# Antibody recognition of a DUF2267 domain-containing protein

The target was a DUF2267 domain-containing protein from Rhizobiaceae.

Target sequence: MSDLVTRVTENVGIAPAQAEKAIGMMLGFLQREAADGPVARMIEATPGAAELVARFNGEGKSGGLLGKIVGAFGGGVMALGQQLMSEGLSMGEITALAKEVIAYGKEHAGEDTVNEVIDSVPGLRQFV

Starting antibody Fv, numbered sequentially along each chain: VH: QVQLVQSGAEVKKPGASVKVSCKAFGYTFTSHFIHWVRQAPGQGLEWVGWIYPLNGNTRYAQKFQGRVTMTRDTSISTAYMELSRLRSDDTAVYYCARQNGNTLIIDLAYWGQGTMVTVSS VL: DIQMTQSPSSVSASVGDRVTIACQASQSVEYLLNWYQQRPGKAPQLLIYKASTLQSGVPSRFSGSGSGTDFTLTINSLQPEDFATYYCQQNFKFPLTFGGGTKLEIK

Predicted complex (target, then binder):
Amino acid sequence: MSDLVTRVTENVGIAPAQAEKAIGMMLGFLQREAADGPVARMIEATPGAAELVARFNGEGKSGGLLGKIVGAFGGGVMALGQQLMSEGLSMGEITALAKEVIAYGKEHAGEDTVNEVIDSVPGLRQFV
Amino acid sequence: QVQLVQSGAEVKKPGASVKVSCKAFGYTFTSHFIHWVRQAPGQGLEWVGWIYPLNGNTRYAQKFQGRVTMTRDTSISTAYMELSRLRSDDTAVYYCARQNGNTLIIDLAYWGQGTMVTVSS
Amino acid sequence: DIQMTQSPSSVSASVGDRVTIACQASQSVEYLLNWYQQRPGKAPQLLIYKASTLQSGVPSRFSGSGSGTDFTLTINSLQPEDFATYYCQQNFKFPLTFGGGTKLEIK
């Protein structure tokens, strides 16, 4: 279990399997919606991130469904939030998850890189 | 117009099961959570759980875990709540309600008319 | 679970009065607090969400305030149709929980 998953599990108060899926969904969303360069740098620099993105956003399963819905309808952070809630997270847990992932990314990829990611996604700033 | 229309009143004996339906009109059924809330006579509101019709995922209040099953049939835009091993204190009006899916706020803006379930010997 | 405590449990008032109903959460729910009105024999109706935002179609005599653990619903200049039961509800954490209700009765 990566350090990020452990931090989310403990600080958000959700089950480890739920945390893994939620983190993967959020990072995959950023990969699809945020500015390409900054998000690639963030994922590369953040321990465990690339593995979770691949696991929950890969071909052949529902991992790509969120991206298709978000991209096709332009729902952005609201669509991500609905999908996370459908996995059992409350509004408070979704907000806490976002804050933990962003904080962890800043620790490993630097504030400038992560702020660039946040600023490239409409509506994300209000949740982190 | 968003509308939720529920099945009619039910009378059951203890130990039986009940399945209440909630048919949705006026929106894309799969795009919004359906919540179930009950109210015993003269009492307050109690959240039972939700279903997300796009994927069929559910979440139940712990009190009902193991006795409640929520399902949906997307071909007829209908959600269902089944409660098993009924007891007299399950006597209540059962409501379905739609969350506003355009925000992360669980504001139950649209309610069905309610289904009275009476459990008596 | 987050317990929601409403007070008073009932209040008698006259048309034209100002009424204040309190709701307290057992832990912070930030601003994730809704208010509902329920008339006898009817389904609840959403009045206020996010603690203070009026739902579309709700008269401006209704207002909500508060954050964290302490919240207030205020009804200015009561009208005959306002005599009903009022519920607060938090949506910060599952299970969603409601207050016990406040019944507003005509004096």

Every structure and binding outcome described here was computed, and none was measured.

## Heavy CDR2 and the light-chain loops

The first trial combined heavy Y52H with light F92Y, and computed binding went down sharply. Heavy Y52 had hydrogen-bonded to target Q83 and rested against S86, while light F92 had lain on target G92 and bonded through its backbone to S90 and G92. The variant could not be placed reliably on the target, so the effects of the smaller histidine ring and the added tyrosine hydroxyl remained unknown.

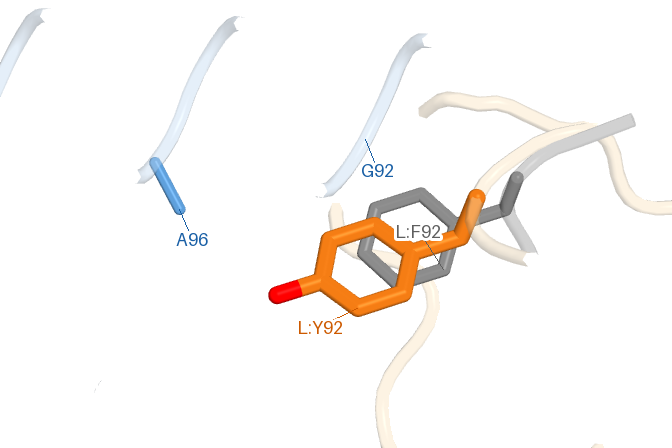
Light F92Y is shown near target G92 and A96, with the old side chain gray, the new one orange and target residues blue. These views use one predicted model apiece and draw its polar contacts as dashes; the discussion ignores those that don't recur across predictions.

Heavy L54K with light L32V also ranked far lower than the start. Heavy L54 had only grazed target I69 and Q83, whereas light L32 had packed against target M91. A new charge near isoleucine or a shorter reach toward methionine might have been costly, but the modelled complex was too uncertain to show either.

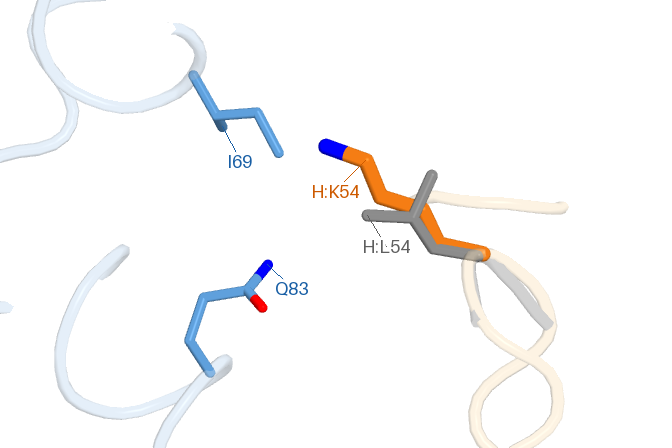
Heavy L54K is overlaid on the earlier design's pose, beside target I69 and Q83.

The pairing of heavy F33A and heavy L54H was predicted to impair binding severely. Heavy F33 had covered target Q82, M85 and S86, a helical patch that alanine's methyl group could hardly span. That loss seemed a likelier cause than the change at peripheral heavy L54, although no dependable pose emerged to test the idea. The starting design remained the current lead.

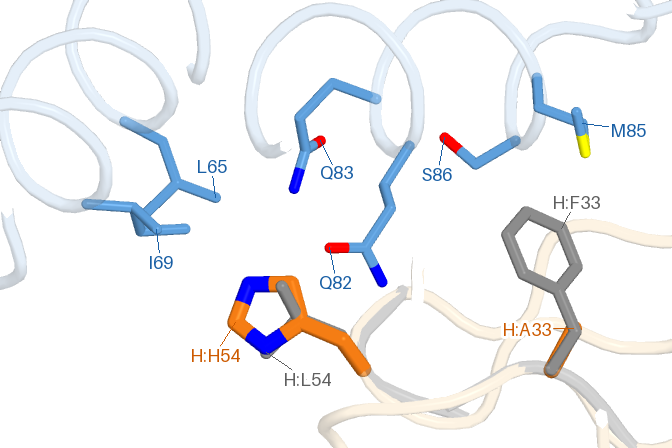
Heavy L54H and F33A are superimposed on the earlier pose, among target L65, I69, Q82, Q83, M85 and S86.

## Heavy CDR3 and the target's methionines

With heavy Q99N and heavy L104F, computed binding went up. Shortening heavy Q99 removed only a faint contact with target M85. Heavy F104 kept the leucine's contacts with target G81, M91 and F127 and also reached M78, while neighbouring heavy I105 settled against target M91. The larger ring plausibly covered this methionine-rich surface better, though the substitutions were not tested separately. Both were carried forward in the current lead.

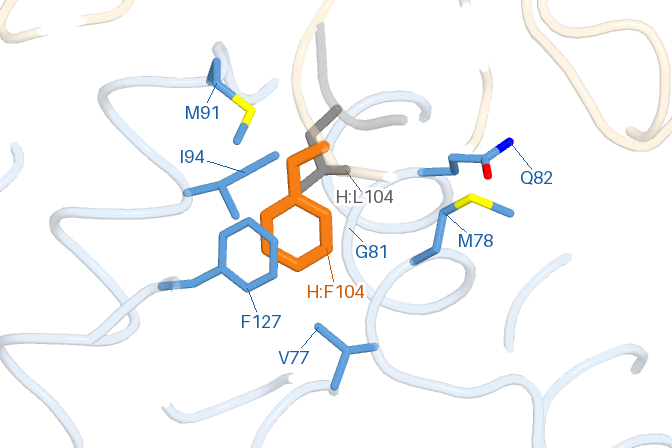
Heavy L104F is shown among target residues including M78, G81, M91 and F127.

The next trial added heavy I106P and light L32Y, and ranked far higher. Each position kept its partner: heavy P106 lay against target M85, and light Y32 against target M91. Elsewhere, heavy Y52 gained a hydrogen bond to target Q82 and light F92 gained a backbone-to-backbone bond with target M91, while heavy N55 lost its bond to target S86. Proline may have steadied the loop, and aromatic rings often pair well with methionine sulfur, but neither substitution could be credited alone. This variant became the current lead.

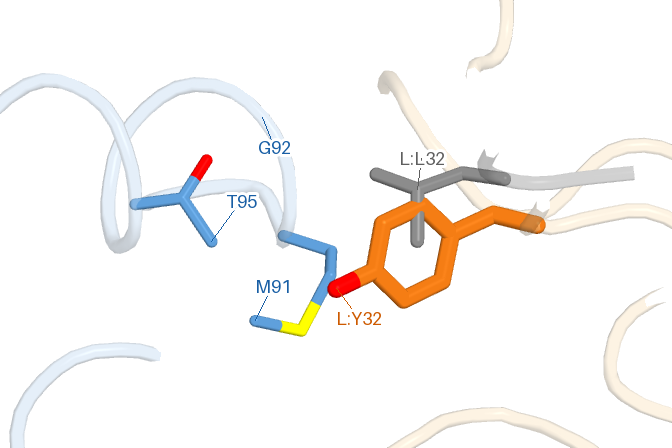
Light L32Y is shown with target M91, G92 and T95.

## Heavy CDR1 and the surface around target Q82

Heavy F33Y together with heavy L54W was expected to hurt binding. The tyrosine formed hydrogen bonds to the backbone of target Q82 and S86 and still covered M85 and S86, but no longer packed against Q82. The tryptophan exchanged the leucine's contact with target K68 for L65 and I69, and light F92 lost its backbone bond to target M91. The added bulk may have shifted the fit enough to outweigh the new contacts, and the pair was dropped.

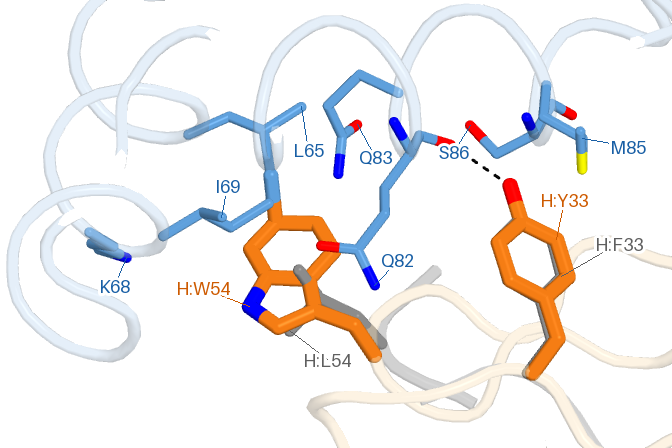
Heavy F33Y and L54W are shown with target residues including L65, K68, I69, Q82, M85 and S86.

Heavy T30V and heavy S31A left computed binding essentially unchanged. Neither threonine nor valine at heavy position 30 made a lasting contact. Heavy S31 had bonded to target Q82 through its backbone, and alanine did the same, suggesting that the serine hydroxyl was dispensable. The current lead was kept.

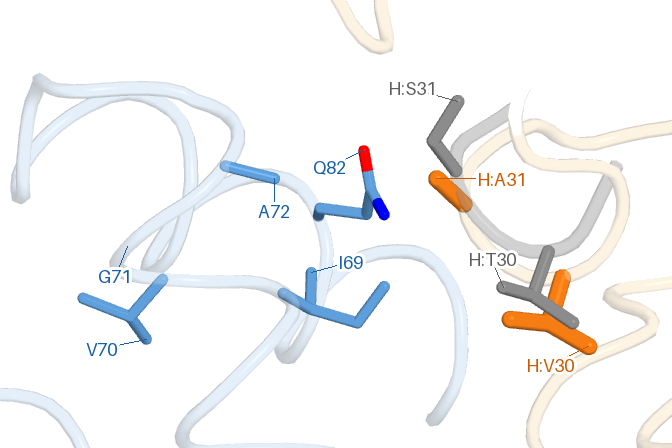
Heavy S31A and T30V are shown near target I69, V70, G71, A72 and Q82.

When heavy F33R was combined with light F92I, predicted binding fell steeply. Arginine put a charge where a ring had covered target Q82, M85 and S86. Isoleucine introduced branching next to a backbone that had bonded to target S90, M91 and G92. Either could have been disruptive, but the prediction settled on no trustworthy arrangement, and neither was retained.

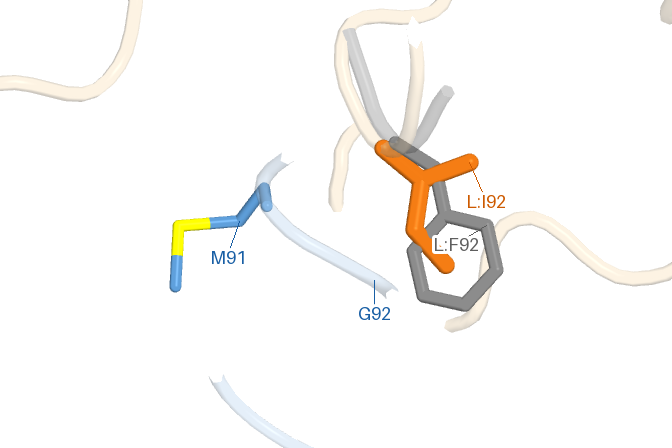
Light F92I is overlaid on the earlier design's pose, next to target M91 and G92.

A variant carrying heavy H32Y and heavy N102G ranked about level with the current lead and did not replace it. Tyrosine leaned on target F73 as histidine had, so either ring appeared adequate. Heavy N102 had merely brushed target A72, F73 and M78, and glycine stayed in marginal contact with F73 and M78.

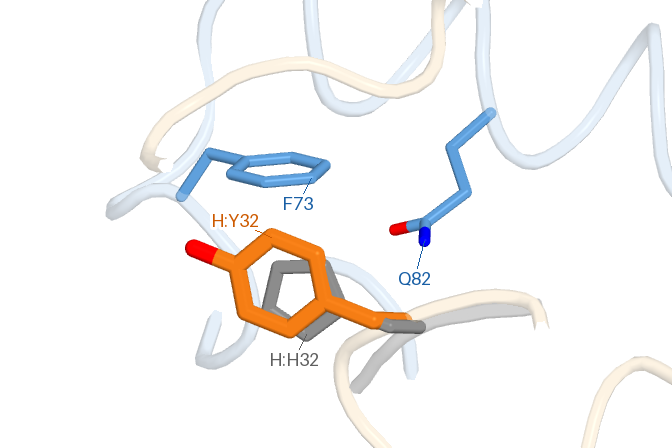
Heavy H32Y is shown beside target F73 and Q82.

## The heavy-chain loops along the target helix

Heavy N102H with heavy P106I, a return to the starting isoleucine, was predicted to impair binding greatly. Histidine only skimmed target M78, and isoleucine met target M85 as proline had. The larger changes lay elsewhere: heavy Y52 lost both its hydrogen bond and its packing with target Q82, and heavy F104 left target Q82 while gaining F127. This fitted the idea that proline shaped the loop for its neighbours, although the histidine could also have contributed.

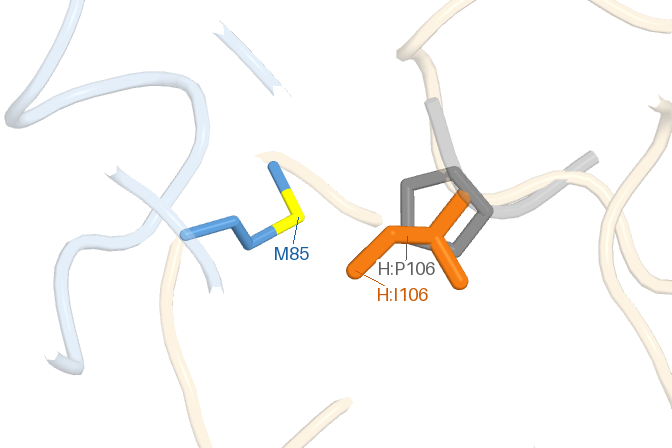
Heavy P106I is shown against target M85.

Heavy S31H and heavy Y52S together sent computed binding far down. Heavy position 31 lost its backbone bond to target Q82 and kept only a glancing contact. Heavy Y52 had bonded to target Q82 and covered Q82 and S86, whereas the short serine scarcely reached S86. Light F92 also lost its bond to target M91. A loosened hold on target Q82 was a reasonable explanation, with the share of each substitution unresolved.

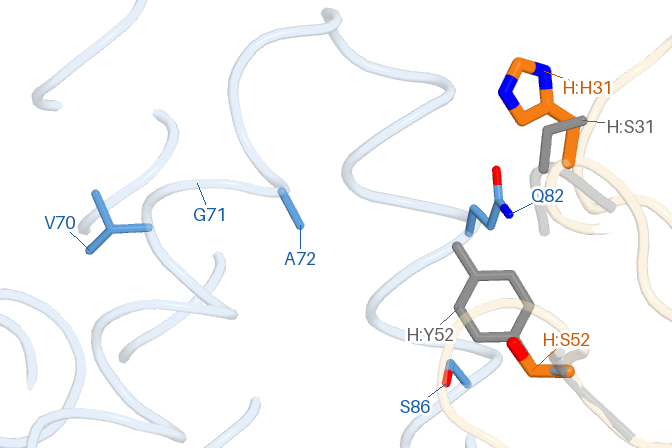
Heavy S31H and Y52S are shown with target V70, G71, A72, Q82 and S86.

The trial of heavy S31R with heavy T103F ranked lower than the current lead. Arginine preserved the backbone bond to target Q82, added a bond to the backbone of A72 and lay against F73. Phenylalanine packed against target M78, which threonine had only grazed. However, heavy F104 lost its own contact with target M78, and light F92 lost its bond to target M91. The new contacts may thus have displaced more useful ones.

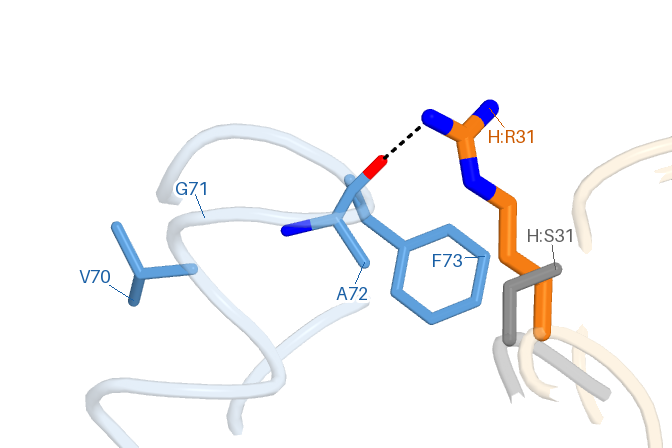
Heavy S31R is shown beside target V70, G71, A72 and F73.

## Around target M85 and S86

Heavy F33L plus heavy N57P was expected to hurt binding badly. Leucine remained hydrophobic but lacked the flat face that had covered target Q82, M85 and S86. Proline removed the amide of heavy N57, a residue that had bonded to the backbone of target S86, and might also have distorted its loop. Without a credible model of the complex, these explanations stayed tentative.

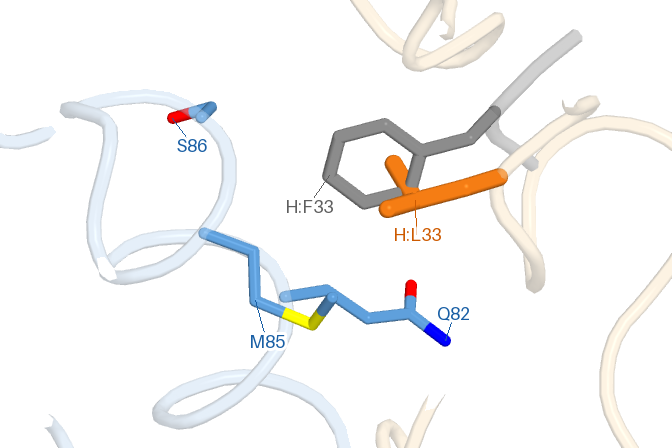
Heavy F33L is shown with target Q82, M85 and S86.

With heavy H32D and heavy W50S, the design ranked far lower. Aspartate traded packing against target F73 for a hydrogen bond to Q82. Serine made no stable contact where tryptophan had covered target M85 and S86, and light F94 lost target L89. Heavy N55 gained a bond to target S86, heavy N57 packed against the same residue, and heavy F104 reached target F127. These scattered gains apparently could not make up for the lost aromatic packing.

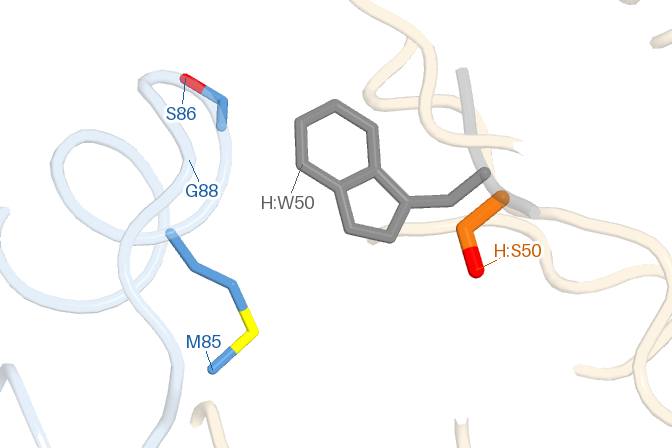
Heavy W50S is shown near target M85, S86 and G88.

## The interface as a whole

The best design overall carried heavy Q99N, L104F and P106I with light L32Y, and its predicted binding ranked far above that of the start.

Final sequence: VH: QVQLVQSGAEVKKPGASVKVSCKAFGYTFTSHFIHWVRQAPGQGLEWVGWIYPLNGNTRYAQKFQGRVTMTRDTSISTAYMELSRLRSDDTAVYYCARNNGNTFIPDLAYWGQGTMVTVSS VL: DIQMTQSPSSVSASVGDRVTIACQASQSVEYYLNWYQQRPGKAPQLLIYKASTLQSGVPSRFSGSGSGTDFTLTINSLQPEDFATYYCQQNFKFPLTFGGGTKLEIK

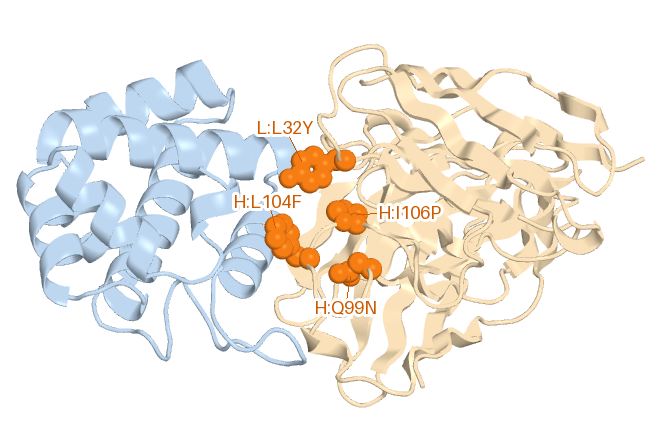
The final complex is shown with the target pale blue, the binder pale orange and side chains that differ from the start as orange spheres.

The predictions favored aromatic cover over target Q82, M85 and S86, supplied by heavy F33, W50 and Y52, with the tyrosine also hydrogen-bonding to target Q82. Around target M78, M85 and M91, they favored a combination of a large hydrophobic ring at heavy 104, proline at heavy 106 and tyrosine at light 32, supported by heavy I105. Light F92 and F94 lined target residues 89 to 92, with light F92 bonding through its backbone. Polar heavy N57 and R59 engaged the target backbone at S86 and G88.

Heavy positions 30, 31, 32 and 102 accepted certain modest substitutions without a predicted gain. The changes to avoid, all judged in pairs, were those that replaced the central aromatic residues, removed the proline, or added peripheral bulk at the expense of existing contacts. Above all, the predictions favored keeping the hold on target Q82 and the backbone pairing at target M91 over collecting extra hydrogen bonds.